Interviewer: The target is a SnoaL-like domain-containing protein from Pseudomonadota.

Its sequence: MSEDNLPSPLRALKDRIEIQDVICAVTLHSDLDEPEAALALYKPGAVIDYSAVSGPESANIPVEDHRKNLAAFLPGFDKRQHQTTNFEIRVNGDEAVSRAQVRAIHTLDGEVWLVHGTYHHRLARTEQGWRITYQRADMLHQEGAHLPAVARQRVSDRAAA

The starting minibinder: MEDEDFEGLTDEEKEKYYKRRIRKYSKKLIKYLEELQKAVKKLEKNPDPKSRLKVRKALKKVQDMSDVLSYAIRKFSKFKKERE

Designer: Every structure and binding effect here is computed rather than measured.

Interviewer: Is R to K at binder position 21 expected to keep, gain or lose binding?

Designer: Likely to keep it. R21, in the binder's second helix, lies against the target's D157 and forms a salt bridge with it. Lysine preserves the charge and the bridge, while the binder's R74 gains a hydrogen bond to the target's H146. The starting design remains the incumbent, our best so far.

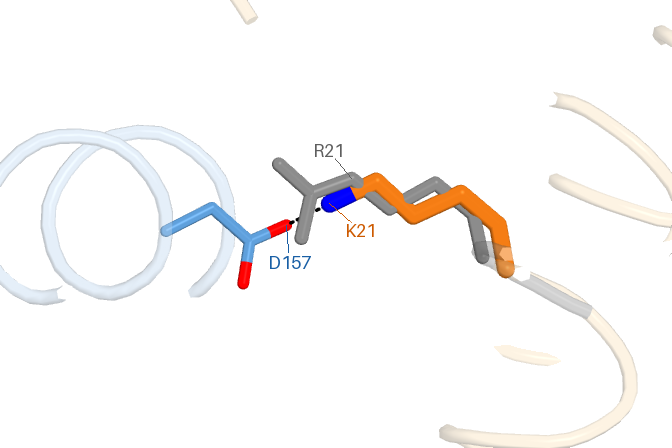
R to K at position 21 beside D157, with the old side chain gray, the new one orange and target residues blue. Dashes in these pictures mark polar contacts in a single prediction; some don't hold up in repeat predictions, and the text doesn't count them.

Interviewer: Should I expect K to Q at position 60 to boost binding?

Designer: No, expect a decline. K60, in the third helix, grazes the target's S54 and G55. The shorter, neutral glutamine makes no lasting contact, and the binder's K57 also loses touch with the target's P56. Lysine's reach may help seat this stretch of helix, so K60 stays.

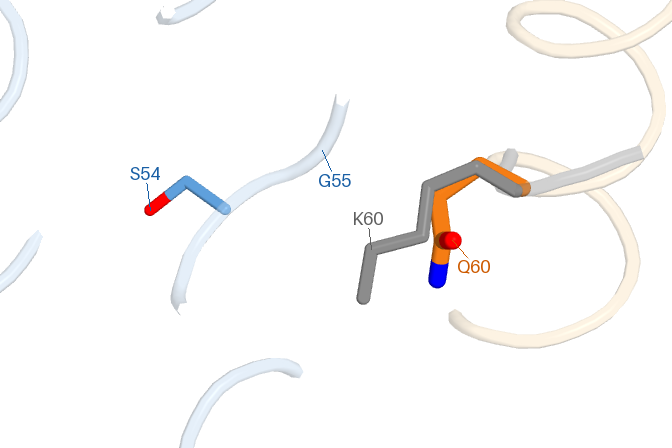
K to Q at position 60, with the target's S54 and G55.

Interviewer: What's the verdict on D to F at position 67 with V to K at position 68?

Designer: Very unfavourable, with much weaker predicted binding. In the incumbent, D67 rests against the target's H146, and V68 against its A149 and Q153. The candidate cannot be placed reliably on the target. A bulky ring and a long charged chain may fit poorly against that helix, but their effects can't be separated.

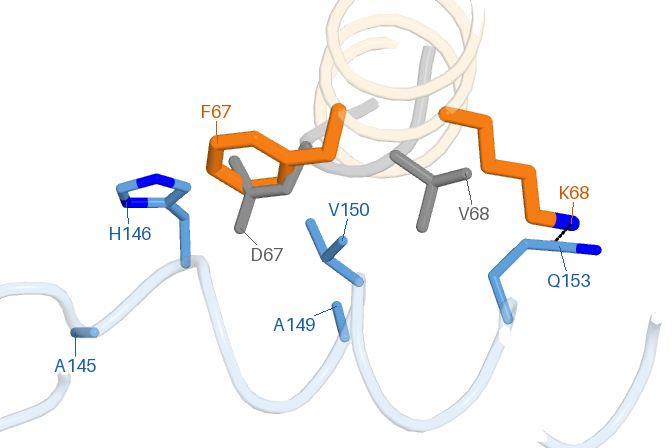
D to F at position 67 and V to K at position 68, with the target's A145, H146, A149, V150 and Q153.

Interviewer: Would M to D at position 1 with Y to N at position 25 keep, gain or lose binding?

Designer: Likely to lose a great deal. M1 only brushes the target's R158, whereas Y25, in the second helix, lies against its Q153 and hydrogen-bonds to its D157. Neither new residue holds a contact. Asparagine is probably too short to do tyrosine's two jobs, though the replacement at position 1 may contribute too.

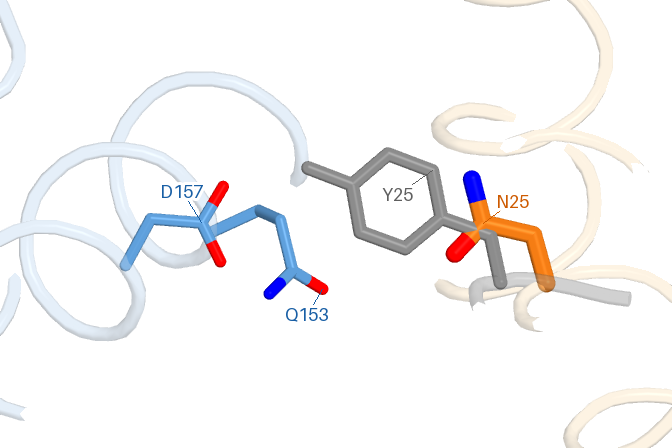
Y to N at position 25, with the target's Q153 and D157.

Interviewer: Should I expect a boost from D to W at position 64 with D to H at position 67?

Designer: No, expect a steep decline. D64 sits against the target's A149 and forms a salt bridge with its R152, while D67 meets its H146. With rings in place of both small acids, no dependable binding arrangement emerges. Lost charge pairing and crowding are both plausible causes.

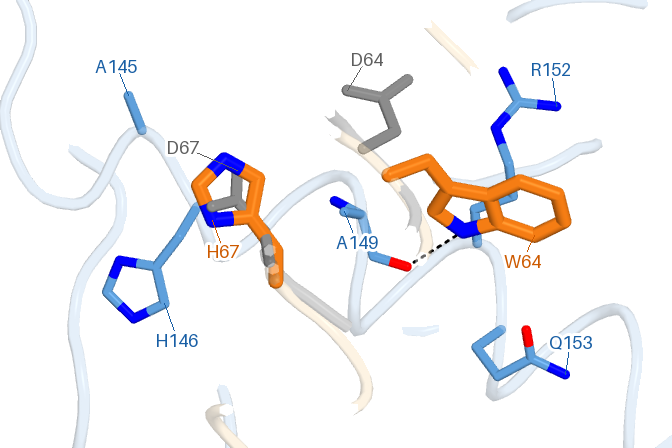
D to W at position 64 and D to H at position 67, with the target's A145, H146, A149, R152 and Q153.

Interviewer: What's the verdict on E to D at position 2?

Designer: Neutral, with predicted binding about unchanged. E2, in the binder's opening loop, leans on the target's R158. The shorter aspartate gives that up at no evident cost, suggesting the contact is dispensable. The incumbent stands.

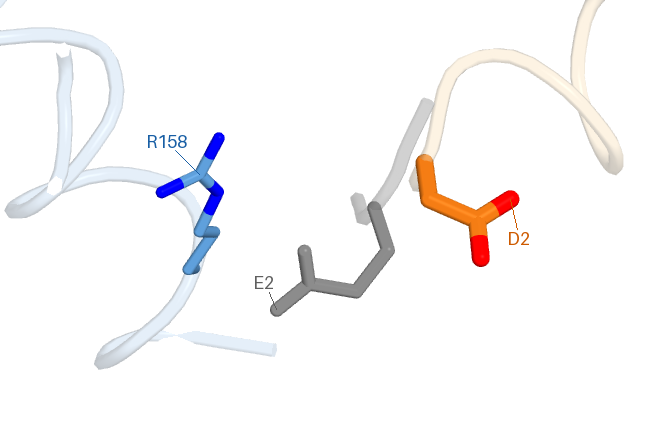
E to D at position 2, with the target's R158.

Interviewer: Is D to S at position 3 with V to I at position 68 expected to keep, gain or lose binding?

Designer: Likely to lose binding. D3, in the first helix, forms a salt bridge with the target's R154, despite lying near its acidic D78 and D109. Serine makes no lasting contact, while isoleucine retains valine's contacts with the target's A149 and Q153. The binder's R74 gains a hydrogen bond to H146, but its K60 comes near the target's like-charged R152. The missing bridge could matter, though neither replacement is isolated.

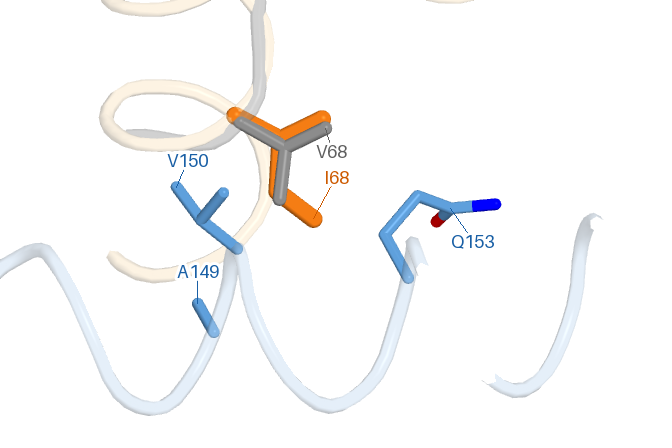
V to I at position 68, with the target's A149, V150 and Q153.

Interviewer: Should I expect Y to N at position 25 with K to F at position 75 to boost binding?

Designer: No, expect a sharp drop. This removes the ring that meets the target's Q153 and D157, along with the third-helix lysine that forms a salt bridge with its D109. The candidate's placement becomes uncertain. Both candidates carrying N25 fare badly, but each has another replacement, so the case against it is circumstantial.

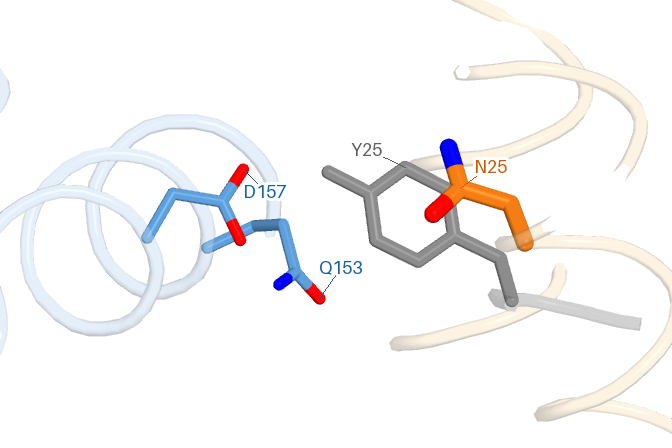
Y to N at position 25, with the target's Q153 and D157.

Interviewer: What's the verdict on D to Q at position 3 with R to Y at position 74?

Designer: Unfavourable, with weaker predicted binding. Q3 loses the bridge to the target's R154 and merely skims its D78. Y74 trades arginine's salt bridge with the target's E111 for a hydrogen bond. The binder's Y71 gains contact with E111 and L147 but loses its hydrogen bond to D109, and the binder's K57 leaves P56. The new contacts apparently don't compensate, and we keep the incumbent.

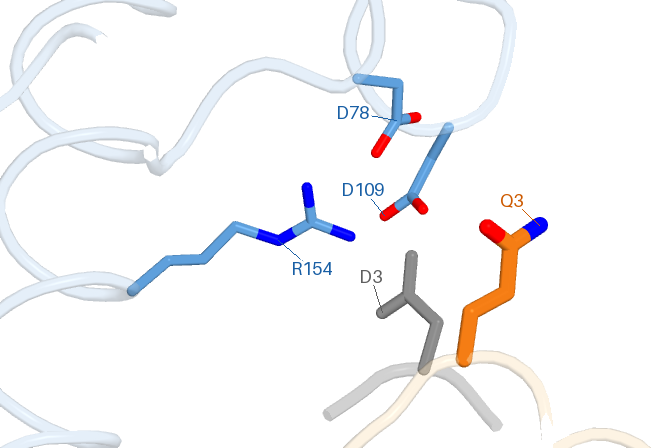
D to Q at position 3, with the target's D78, D109 and R154.

Interviewer: Is K to V at position 57 expected to keep, gain or lose binding?

Designer: Likely to gain binding. K57, in the third helix, rests against P56 and E57 in a target loop, without a salt bridge. Valine keeps both contacts, and the binder's R56 now meets that proline too. A compact, nonpolar side chain probably suits the proline ring better than a flexible, charged one. This candidate becomes the incumbent.

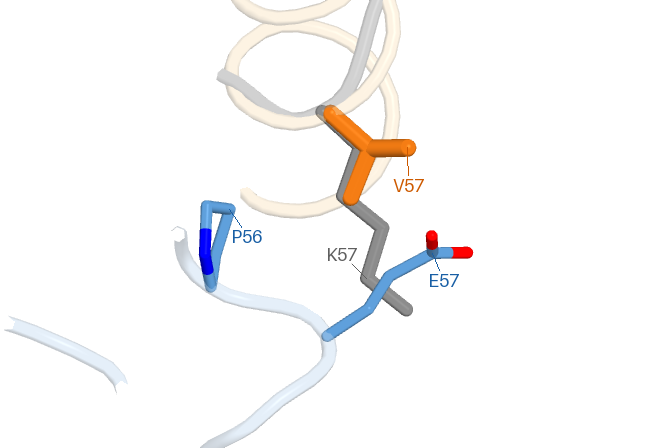
K to V at position 57, with the target's P56 and E57.

Interviewer: Should I expect E to D at position 4 to boost binding?

Designer: No, expect essentially no change. Neither acid holds a target contact from this spot in the first helix, and the charge is the same. E4 stays.

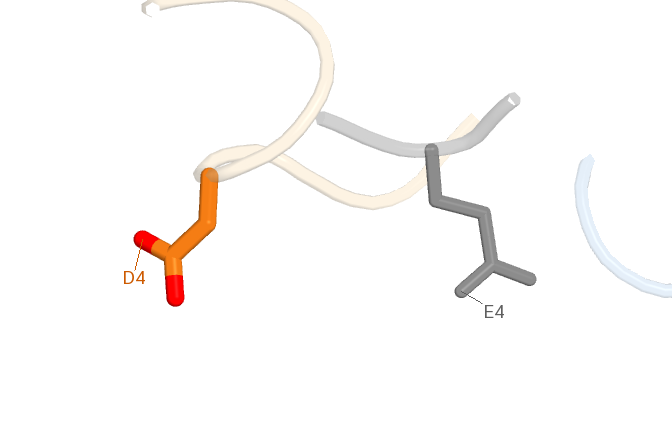
E to D at position 4, with the old binder laid onto the new pose and no target residue close enough to draw.

Interviewer: What's the verdict on Y to S at position 71?

Designer: Strongly unfavourable, with far weaker predicted binding. Y71, in the third helix, lies against the target's V150 and hydrogen-bonds to its D109. With serine, no trustworthy placement is found. Serine has a hydroxyl but lacks the ring that covers a nonpolar surface and carries the hydroxyl outward. Because this is a lone replacement, it points to Y71 as an anchor.

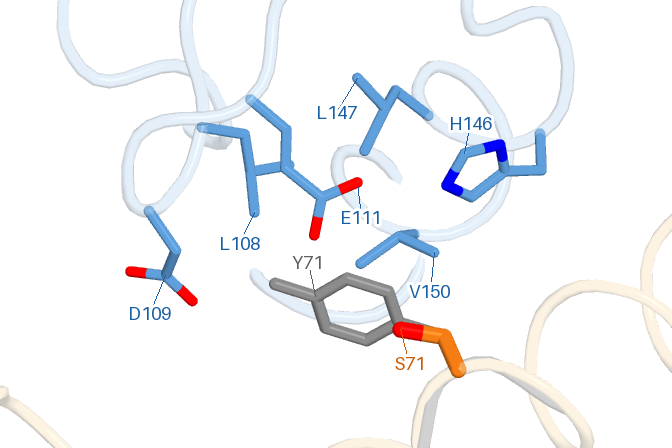
Y to S at position 71, laid onto the earlier design's pose, with the target's L108, D109, E111, H146, L147 and V150.

Interviewer: Would R to K at position 21 with L to F at position 53 keep, gain or lose binding?

Designer: Likely to gain binding. In the incumbent, R21 no longer holds a target contact, and K21 just reaches the target's D157. In the third helix, L53 only grazes the target's P56, whereas F53 settles against it, and the binder's K60 gains contact with G55. Aromatic rings often pair well with proline. That is a plausible explanation, given that K21 alone was neutral earlier, but F53 isn't isolated. Both replacements join V57 in the new incumbent.

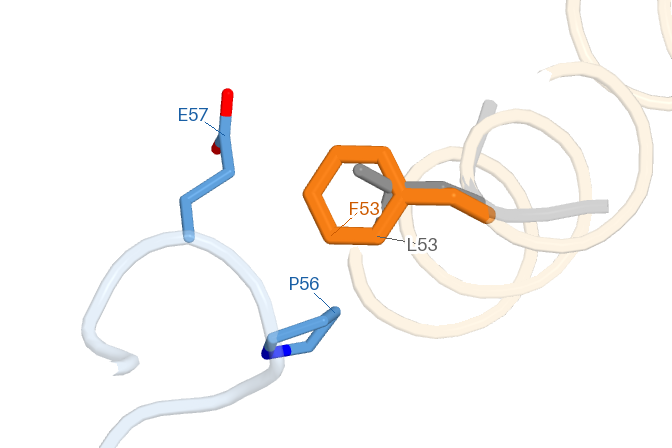
L to F at position 53, with the target's P56 and E57.

Interviewer: Should I expect a boost from K to R at position 24 with R to K at position 74?

Designer: No, expect about the same binding. Position 24, in the second helix, keeps its salt bridge with the target's D157, and position 74 keeps its bridge with E111. Both remain positive, and the incumbent stands.

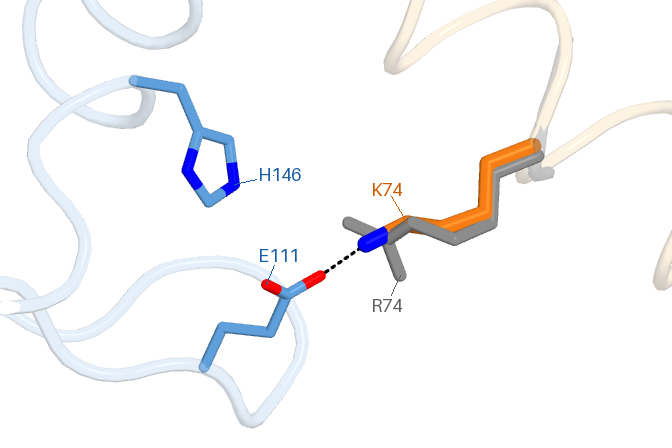
R to K at position 74, with the target's E111 and H146.

Interviewer: What's the verdict on K to R at position 24 alone?

Designer: Neutral, with no real change predicted. Arginine pairs with the target's D157 as lysine does, so charge seems to matter more here than the shape of the tip. K24 stays.

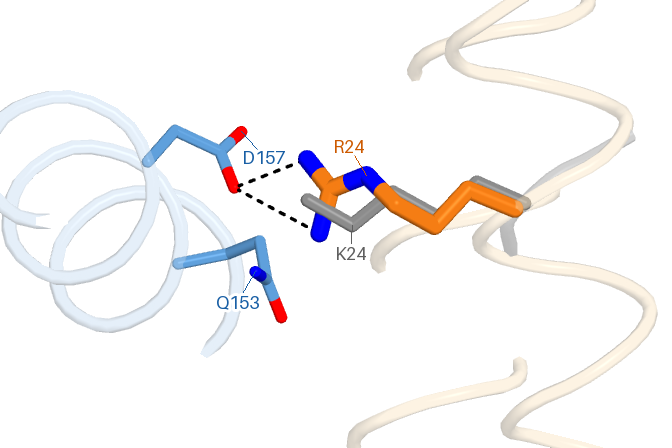
K to R at position 24, with the target's Q153 and D157.

Interviewer: Is R to K at position 74 alone expected to keep, gain or lose binding?

Designer: Likely to keep it. The bridge to the target's E111 survives. With each replacement neutral alone, the paired result is unlikely to hide a gain cancelling a loss. R74 stays.

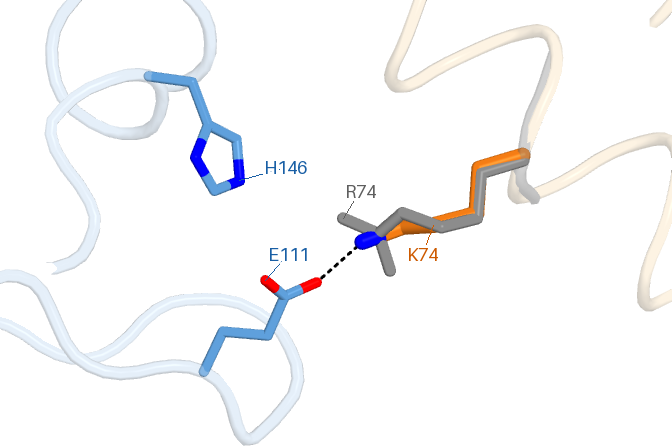
R to K at position 74, with the target's E111 and H146.

Interviewer: Should I expect D to W at position 67 to boost binding?

Designer: No, expect a decline. Tryptophan extends the contact from the target's H146 to its A145 and A149, but the binder's D64 loses its salt bridge with R152. The binder's K60 moves away from that like-charged arginine, while its D3 approaches the target's acidic D109. The large ring may shift the helix, costing more than the added surface earns.

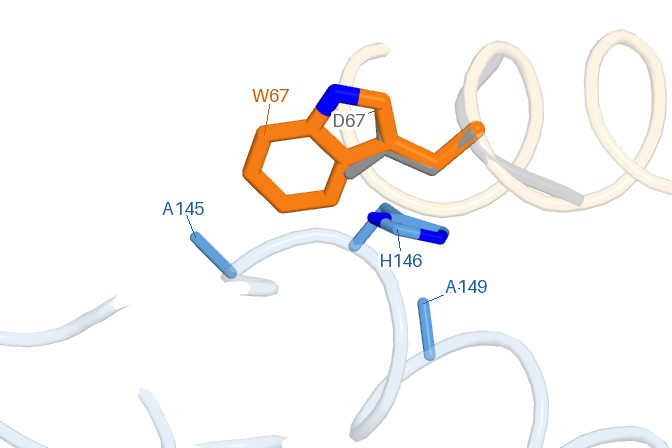
D to W at position 67, with the target's A145, H146 and A149.

Interviewer: What's the verdict on F to M at position 53 with D to E at position 67?

Designer: Unfavourable, with weaker predicted binding. M53 still meets the target's P56, and E67 still meets its H146, so the contacts don't explain the decline. Either replacement could be responsible, and neither is kept.

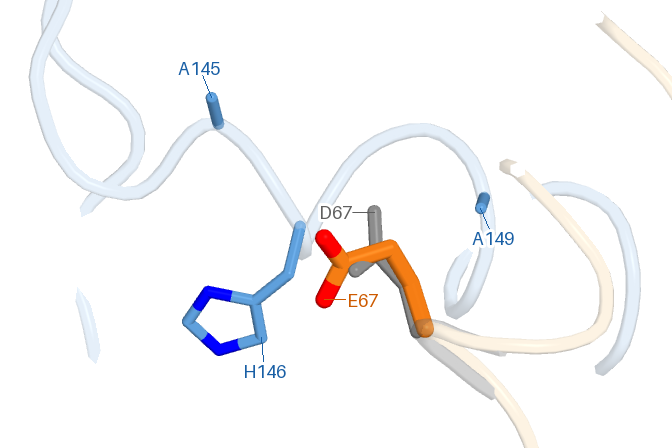
D to E at position 67, with the target's A145, H146 and A149.

Interviewer: Which design comes out best, and what does this target want?

Designer: The best carries R to K at position 21, L to F at position 53 and K to V at position 57. It is predicted to bind better than the start, with a confidently modelled interface.

Its sequence: MEDEDFEGLTDEEKEKYYKRKIRKYSKKLIKYLEELQKAVKKLEKNPDPKSRFKVRVALKKVQDMSDVLSYAIRKFSKFKKERE

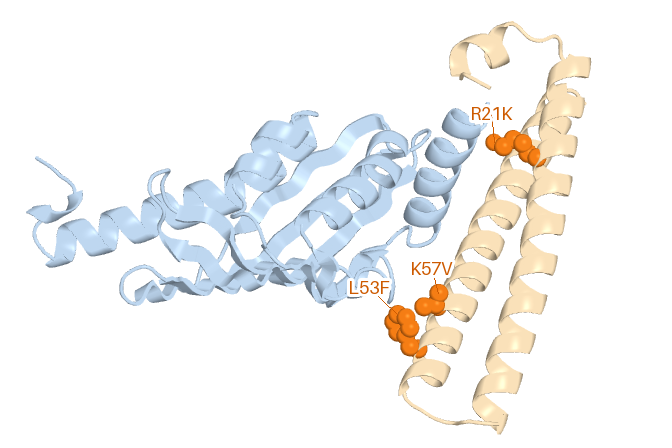
The final complex, with the target pale blue, the binder pale orange and side chains that differ from the start as orange spheres.

Designer: The predictions favour a binder whose third helix carries most of the interface. Around the target's P56, they favour compact, nonpolar V57 and, less certainly, aromatic F53, with R56 and the long K60 alongside. Further along, Y71 supplies a ring for the target's V150 and a hydroxyl for its D109. Between them, small D64, D67 and V68 fit against the target's helix from H146 to Q153, with D64 bridging to R152.

They also favour keeping positive side chains at binder positions 24, 74 and 75, facing the target's D157, E111 and D109. Lysine or arginine serves at 24 and 74. Y25 against the target's Q153 and D157, and acidic D3 against its R154, look worth retaining, though the evidence there, as for D64, V68 and K75, comes from paired replacements.

What they disfavour is shrinking Y71 to serine, changing K60 to glutamine, or adding bulk at position 67, where even a broader contact comes with weaker predicted binding.